Scientist: The target is a Nudix hydrolase domain-containing protein from unclassified Candidatus Micrarchaeota: MVEYPIPCVGALIERSDGRILLLKSRKWAGKYIIPGGHLEVGEQPEDAIRREVREETGLDVKVEGLLSLASTVPENYSRNEALLSIDFHCRGEGEVKAEDTGEFEDVKWVFPREALEMDVDVCSLRVIKKFIELKKKP

The starting nanobody, numbered sequentially along its chain, is: QVKLEESGGGLVQAGGSLRLSCAASGRTISSYEMGWFRQTPGKERELVAAISSSGSNTHYADSVKGRFTISRDNAKSTVYLQMNSLKPEDTAVYYCAAFYSYRGPEYWGPGTQVTVSS

A model of the two together, with the target as the first chain:
């Protein structure tokens, strides 16, 4: 049997004031995540981002470009745990309706460096750190 | 793959204590967030306590705060739940669970019954 990583997409959604969107999960200790989800069969990654962001937040975003492409695994992983993370820089505005799904309990727009002090999921945090690094370039 | 197995459940009188253990096999749990959940028939599984991979960050449901303590021993690949001052409302099947990332797979034990008699 051939096993493959699970393809996922993530959206670092930047508002015009420079803040990014985080959603607080109702699961476990309630970690913050960037919007996203699994890539479906036959779906292009940018289309997956627009679909997942719409489903989770109600926003229509403009995809600016690929931000990060990474294989995400724990130490000593099994092949069934590997995620292929395809993360985009997006721009978006407006009222977020994440609580309608029952999956999320809070919504925050924060400056990227503020997210470093929040309880953010490890995969989302990696994307945020990458975004901060790229903004440092003169 | 991570396999989880709970132990230490049983029958105890109200006001008593139990210590649940969750043994992990197949690999180490040092990179995993770990949690204890509980479920009564006809209700959704609810979070009881969670602990970060390093052990430095913990979270408790309001209903157990001050009575239950989660801990981990990464060298033994074991997670514990110390349950003190037990109430009949704590009666449930208790599950150990683990995950690395939000969108990744979650691993669950088969559960252990805790019954608190009045």
């Amino acid at each position: 049997m051939v096993e493959y990583p699970i393809p996922c997409v993530g959206a670092l959604i930047e508002r015009s004031d420079g803040r990014i969107l985080l959603l607080k999960s109702r699961k476990w200790a309630g970690k913050y995540i960037i919007p996203g989800g699994h890539l479906e069969v036959g779906e292009q990654p940018e289309d997956a981002i627009r679909r997942e962001v719409r489903e989770e937040t109600g926003l229509d975003v403009k995809v600016e470009g690929l931000l990060s492409l990474a294989s995400t695994v724990p130490e000593n992983y099994s092949r069934n745990e590997a995620l292929l993370s395809i993360d985009f820089h997006c721009r978006g505005e407006g009222e977020v309706k994440a609580e309608d799904t029952g999956e999320f309990e809070d919504v925050k727009w924060v400056f990227p460096r503020e997210a470093l002090e929040m309880d953010v999921d490890v995969c989302s945090l990696r994307v945020i750190k990458k975004f901060i690094e790229l903004k440092k370039k003169p | 793959q991570v396999k989880l197995e709970e132990s230490g459940g049983g029958l105890v009188q109200a006001g008593g204590s139990l210590r649940l253990s969750c043994a992990a096999s197949g690999r180490t749990i040092s990179s995993y967030e770990m949690g204890w959940f509980r479920q009564t028939p006809g209700k959704e599984r609810e979070l009881v306590a969670a602990i970060s991979s390093s052990g430095s960050n913990t979270h408790y449901a309001d209903s157990v705060k001050g009575r239950f303590t989660i801990s981990r021993d990464n060298a033994k690949s074991t997670v514990y739940l110390q349950m003190n001052s037990l109430k009949p409302e704590d009666t449930a099947v208790y599950y150990c669970a683990a995950f690395y990332s939000y969108r990744g797979p979650e691993y669950w034990g088969p559960g252990t019954q805790v019954t608190v008699s009045s």

Colleague: All structures and binding effects here are computed rather than measured, so they may be mistaken.

Scientist: True or false: E33->M/A97->L/S101->T/Y107->F would outperform the starting design.

Colleague: False, it's predicted to underperform. Originally, binder E33 forms a salt bridge with target K31, binder E33 and A97 touch target W28, and binder Y107 hydrogen-bonds to target E81. Binder S101 only grazes the target. Losing polar partners may hurt, but with no reliable model of the complex, no single mutation takes the blame.

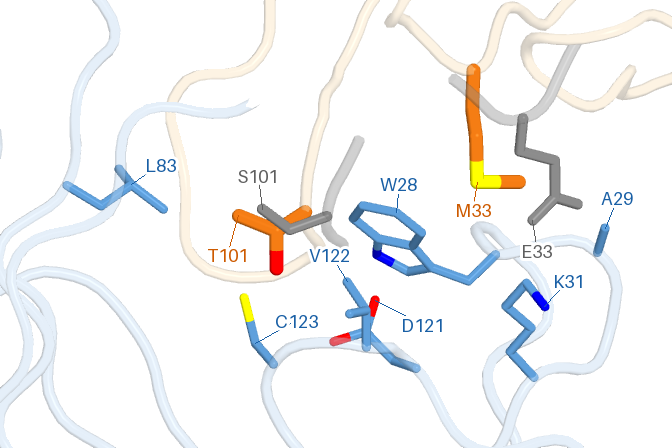
Binder S101->T and E33->M are shown near target W28, K31 and D121, with old side chains gray, new ones orange and target residues blue. These views use one predicted model apiece and draw its polar contacts as dashes; the text counts only contacts that most of the models share.

Scientist: Any binding penalty from G104->L?

Colleague: Yes, a predicted penalty. This CDR3 glycine hardly reaches target L83, whereas leucine rests against target E81 and L83. Binder R103 gains contacts too, but binder L47 loses target W28 and binder Y100 loses target V73. The bulk may shift how the nanobody sits.

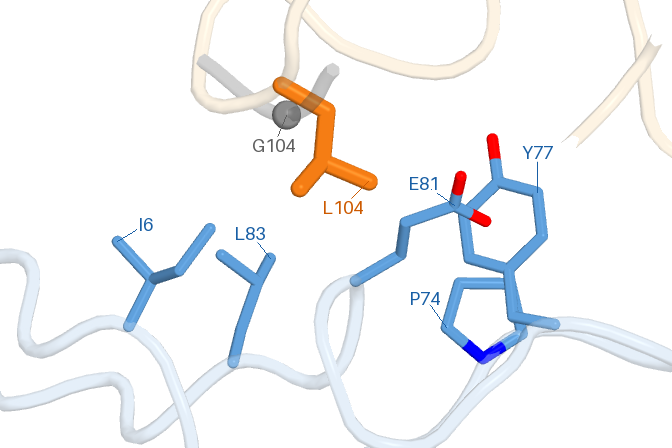
Binder G104->L is shown with target P74, E81 and L83.

Scientist: Suppose I introduce F99->K/Y100->W/Y102->E/R103->W. What happens to binding?

Colleague: Predicted binding increases, and this becomes the working design. In CDR3, K99 touches target W28 as phenylalanine did. Binder W100 keeps tyrosine's packing, adds target T72, L83 and C123, and hydrogen-bonds to the target backbone at E81 instead of V73. Binder E102 hydrogen-bonds to target S25, where tyrosine packed, and takes over binder E106's salt bridge to target K27. Binder W103 gives up arginine's salt bridge to target E56 and lies against target I33, G37 and C123. Broader nonpolar contact plausibly helps, though the credit can't be divided.

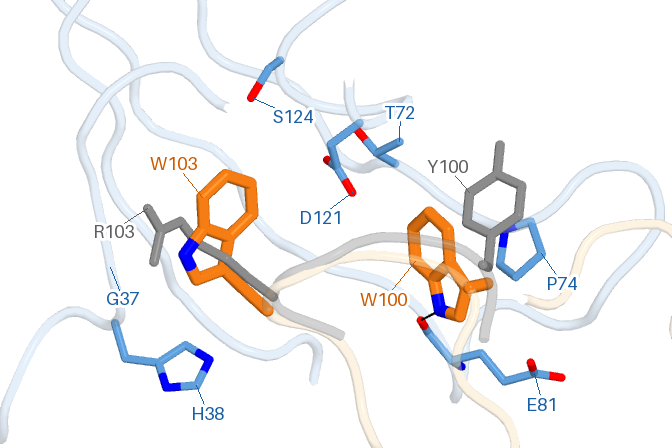
Binder R103->W and Y100->W are shown with target G37, H38, T72, P74 and E81.

Scientist: True or false: Y32->W would outperform the working design.

Colleague: False, they're predicted to tie, so tyrosine stays. Its hydrogen bond from CDR1 to target E81 gives way to packing against target P74 and E81, while binder Y107 picks up a hydrogen bond to that glutamate. The exchanges seem to balance.

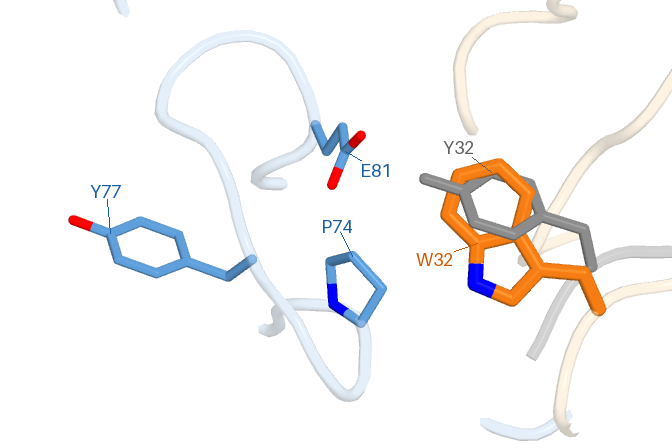
Binder Y32->W is shown with target P74, Y77 and E81.

Scientist: Any penalty from A50->M/N57->H/A97->H/W103->Y?

Colleague: Yes, a large predicted one. In the working design, both alanines touch target W28, binder N57 hydrogen-bonds to target D119, and binder W103 meets target I33, G37 and C123. Larger residues could crowd target W28, but the variant can't be placed reliably, so that's conjecture.

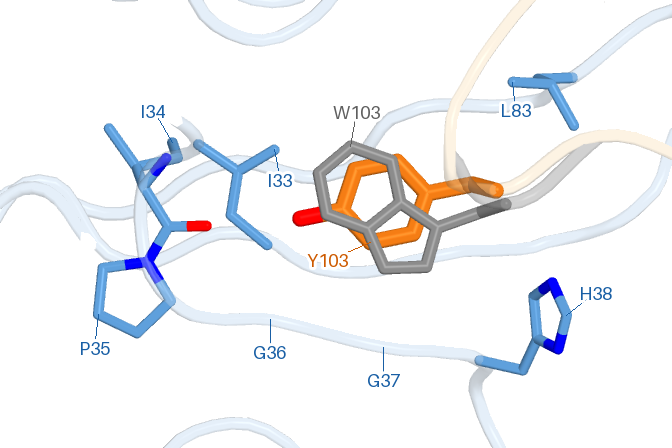
Binder W103->Y is shown with target I33, G37 and H38.

Scientist: What happens to binding if I introduce E102->I?

Colleague: It's expected to decrease. Isoleucine keeps this CDR3 position's contact with target I33 and its backbone hydrogen bond to target D121. It can't reproduce glutamate's bonds to target S25 and K27, which suggests that a negative charge suits this spot.

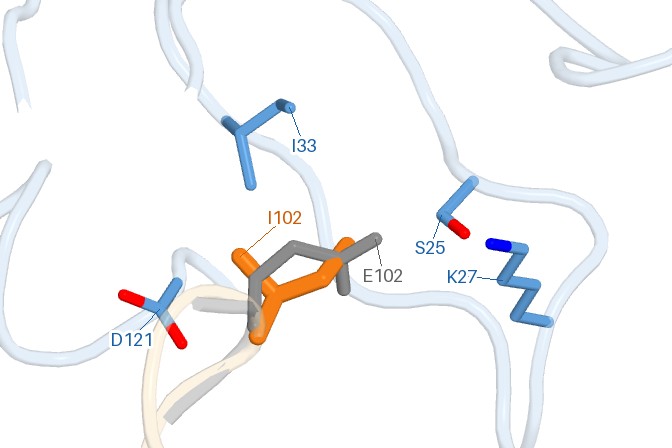
Binder E102->I is shown with target S25, K27, I33 and D121.

Scientist: True or false: S101->R would bind better than the working design.

Colleague: False, it's predicted to do far worse. This CDR3 serine hydrogen-bonds to target D121. Arginine could in principle pair with aspartate, but may be too long for the space. There's no dependable structure to check that against.

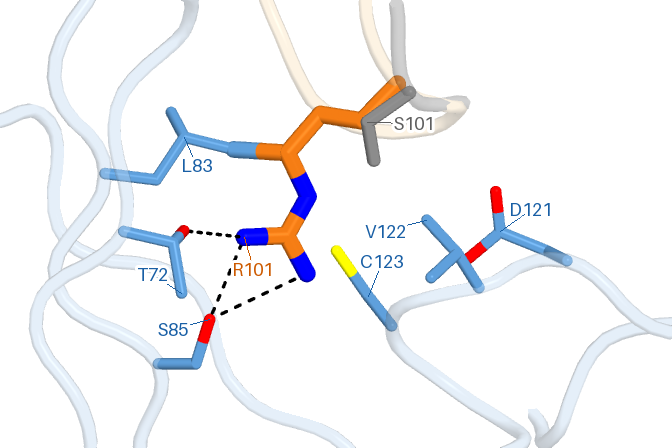
Binder S101->R is shown with target L83, D121, V122 and C123.

Scientist: Does A97->V carry a binding penalty?

Colleague: Yes, the prediction shows one. Both residues touch target W28 from the base of CDR3, so the contacts don't explain it. Perhaps branched valine fits less comfortably beside the ring.

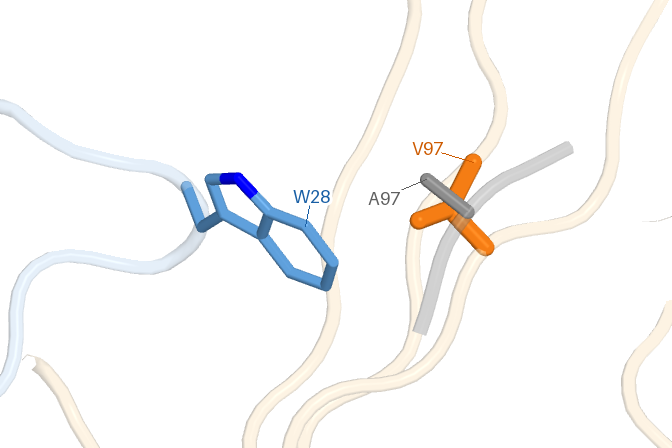
Binder A97->V is shown with target W28.

Scientist: Say I introduce R27->L/G35->D/K99->Q/E106->D. How does binding respond?

Colleague: Predicted binding falls sharply, with no trustworthy placement on the target. Binder R27 in CDR1 has a salt bridge to target E81 and a hydrogen bond to target S78, and leucine's side chain can make neither. Binder K99 and E106 touch target W28, which binder G35 just brushes. Either patch could be responsible.

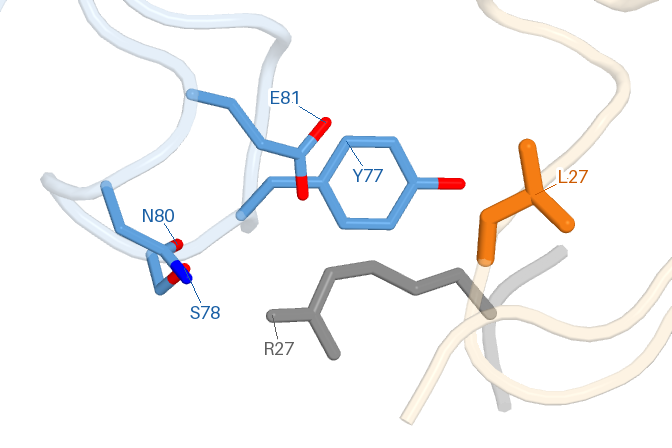
Binder R27->L, overlaid on the earlier design's pose, is shown with target Y77, S78 and E81.

Scientist: True or false: S31->D would beat the working design.

Colleague: False, the prediction is a tie, so serine stays. It skims target P74 and E75 from CDR1. Aspartate packs against both and hydrogen-bonds to the backbone of target E75, but repulsion between the two acids may cancel the gain.

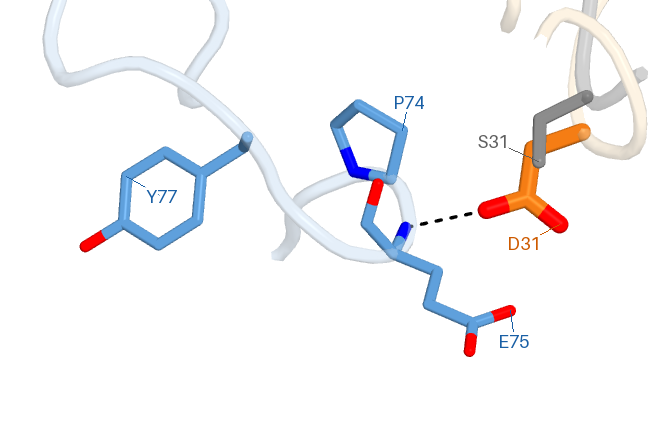
Binder S31->D is shown with target P74, E75 and Y77.

Scientist: Any binding cost to E33->D?

Colleague: Yes, a heavy one is predicted. This CDR1 glutamate lies against target W28 and A29 and hydrogen-bonds to the latter's backbone. Aspartate keeps the charge but is one carbon shorter, so reach may matter, although the variant's binding geometry is uncertain.

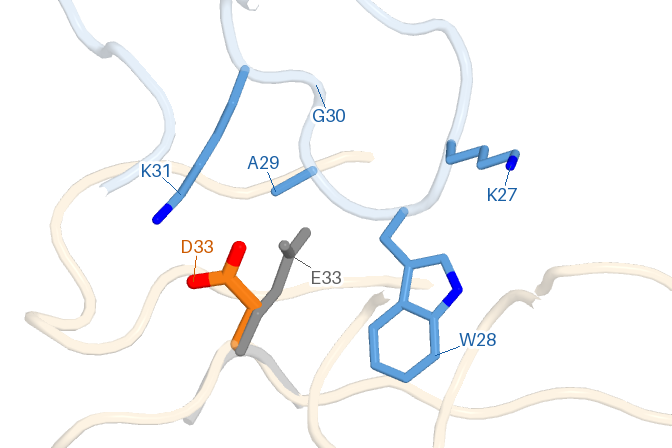
Binder E33->D, overlaid on the earlier design's pose, is shown with target W28, A29 and K31.

Scientist: And if I introduce A50->G?

Colleague: Predicted binding stays about level, and alanine remains. Without its methyl, this CDR2 position nearly loses target W28 and A29, and binder E102 loses its hydrogen bond to target S25. New packing by binder E33, N57 and W100 may compensate.

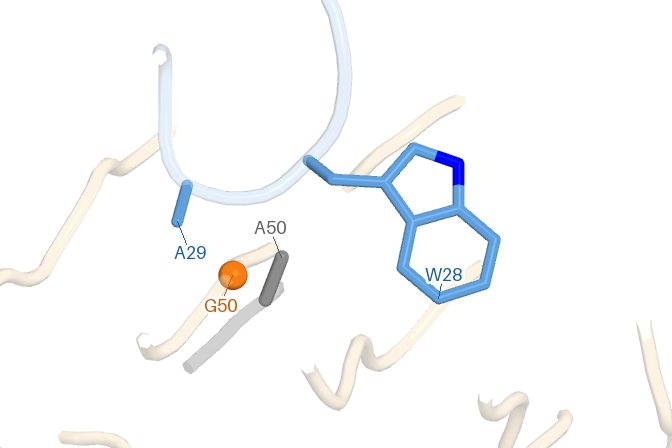
Binder A50->G is shown with target W28 and A29.

Scientist: True or false: E33->H would outperform the working design.

Colleague: False, it's expected to underperform. Histidine touches target W28 and K31 but lacks glutamate's hydrogen bond to target A29, and binder E106 loses target W28. Together with the aspartate result, that suggests both glutamate's length and its chemistry count.

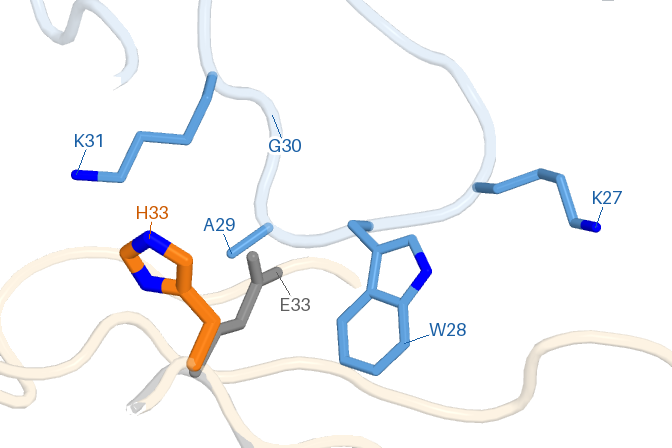
Binder E33->H is shown with target W28, A29 and K31.

Scientist: Any penalty from I51->F?

Colleague: None predicted, and no bonus either, so isoleucine stays. Either CDR2 residue scarcely meets target A29. Contacts reshuffle elsewhere: for example, binder S53 gains a hydrogen bond to target K31, while binder S101 loses its bond to target D121.

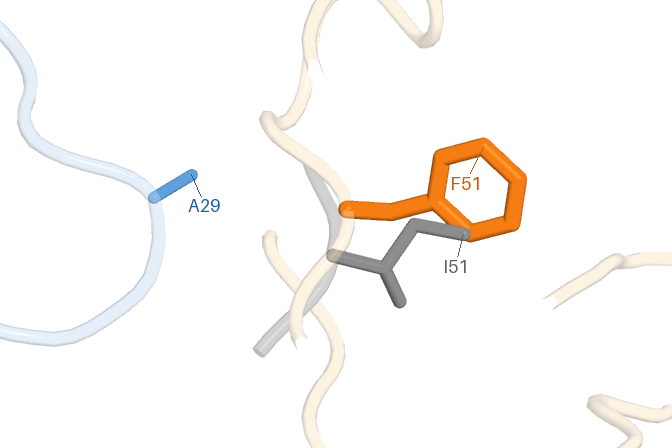
Binder I51->F is shown with target A29.

Scientist: Suppose I introduce Y107->I. What happens to binding?

Colleague: It's predicted to increase, so the mutation joins the working design. Tyrosine at this end of CDR3 rests on target E81, whereas isoleucine only grazes it, and binder Q1 now reaches target S78. Removing the ring may let the binder settle better, but the contacts offer little explanation.

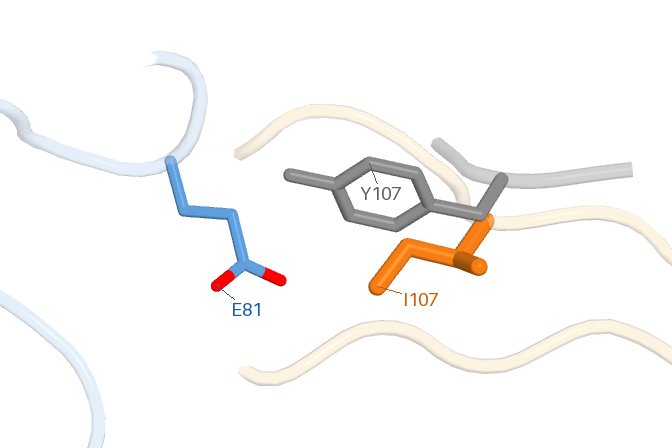
Binder Y107->I is shown with target E81.

Scientist: True or false: adding G104->S would outperform that design.

Colleague: True, it's predicted to bind better, and it's kept. Glycine brushes target L83, and serine brushes target E81 as well, which hardly accounts for the gain. Serine might steady CDR3 without the bulk that leucine brings to the starting design.

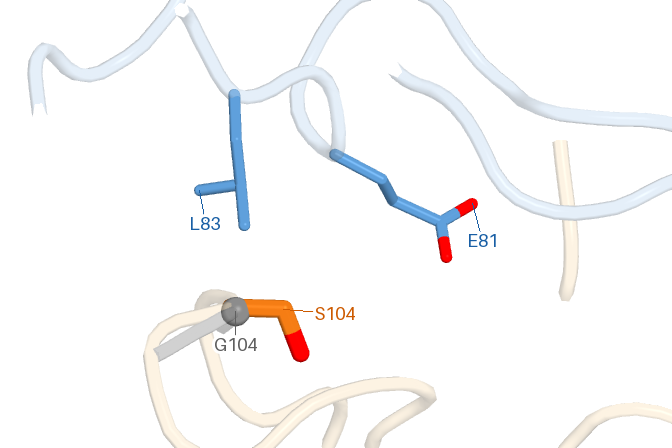
Binder G104->S is shown with target E81 and L83.

Scientist: Which design is best overall?

Colleague: The one carrying F99->K/Y100->W/Y102->E/R103->W/G104->S/Y107->I. It's predicted to bind far better than the start, with moderate confidence in the modelled interface. Its sequence is: QVKLEESGGGLVQAGGSLRLSCAASGRTISSYEMGWFRQTPGKERELVAAISSSGSNTHYADSVKGRFTISRDNAKSTVYLQMNSLKPEDTAVYYCAAKWSEWSPEIWGPGTQVTVSS

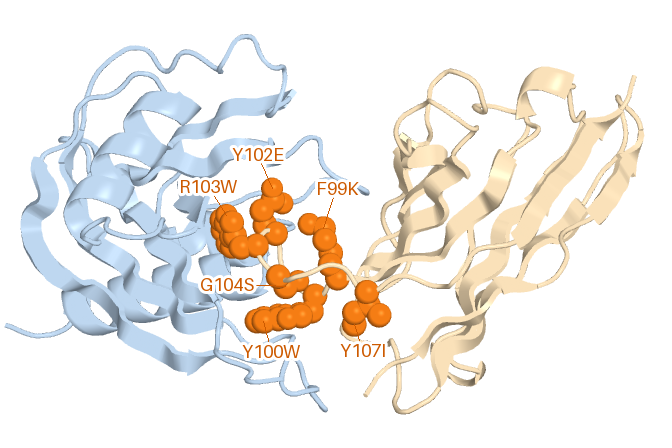
The whole final complex is shown with the target pale blue, the binder pale orange and side chains that differ from the start as orange spheres.

Scientist: So what does this target want from a binder?

Colleague: The predictions favor a close fit around target W28, supplied by binder E33, F37, L47, A50, H59, A97, K99 and E106. There, binder position 33 prefers glutamate and 97 alanine, while 50 also tolerates glycine.

They also favor a CDR3 that mixes large aromatics with polar partners. Binder W100 covers target T72 to P74, L83 and V122, and binder W103 lies by target C8, I33 and G37, though neither tryptophan is tested alone. Binder 102 suits an acid facing target K27, and 101 a small polar residue beside target D121. Near target E81, which binder R27 and Y32 engage, serine is favored at binder 104 and isoleucine at 107.

On the binder, the predictions argue against shortening E33, removing the charge at 102, or putting bulky side chains at 97, 101 or 104. Extra contacts alone don't guarantee better predicted binding.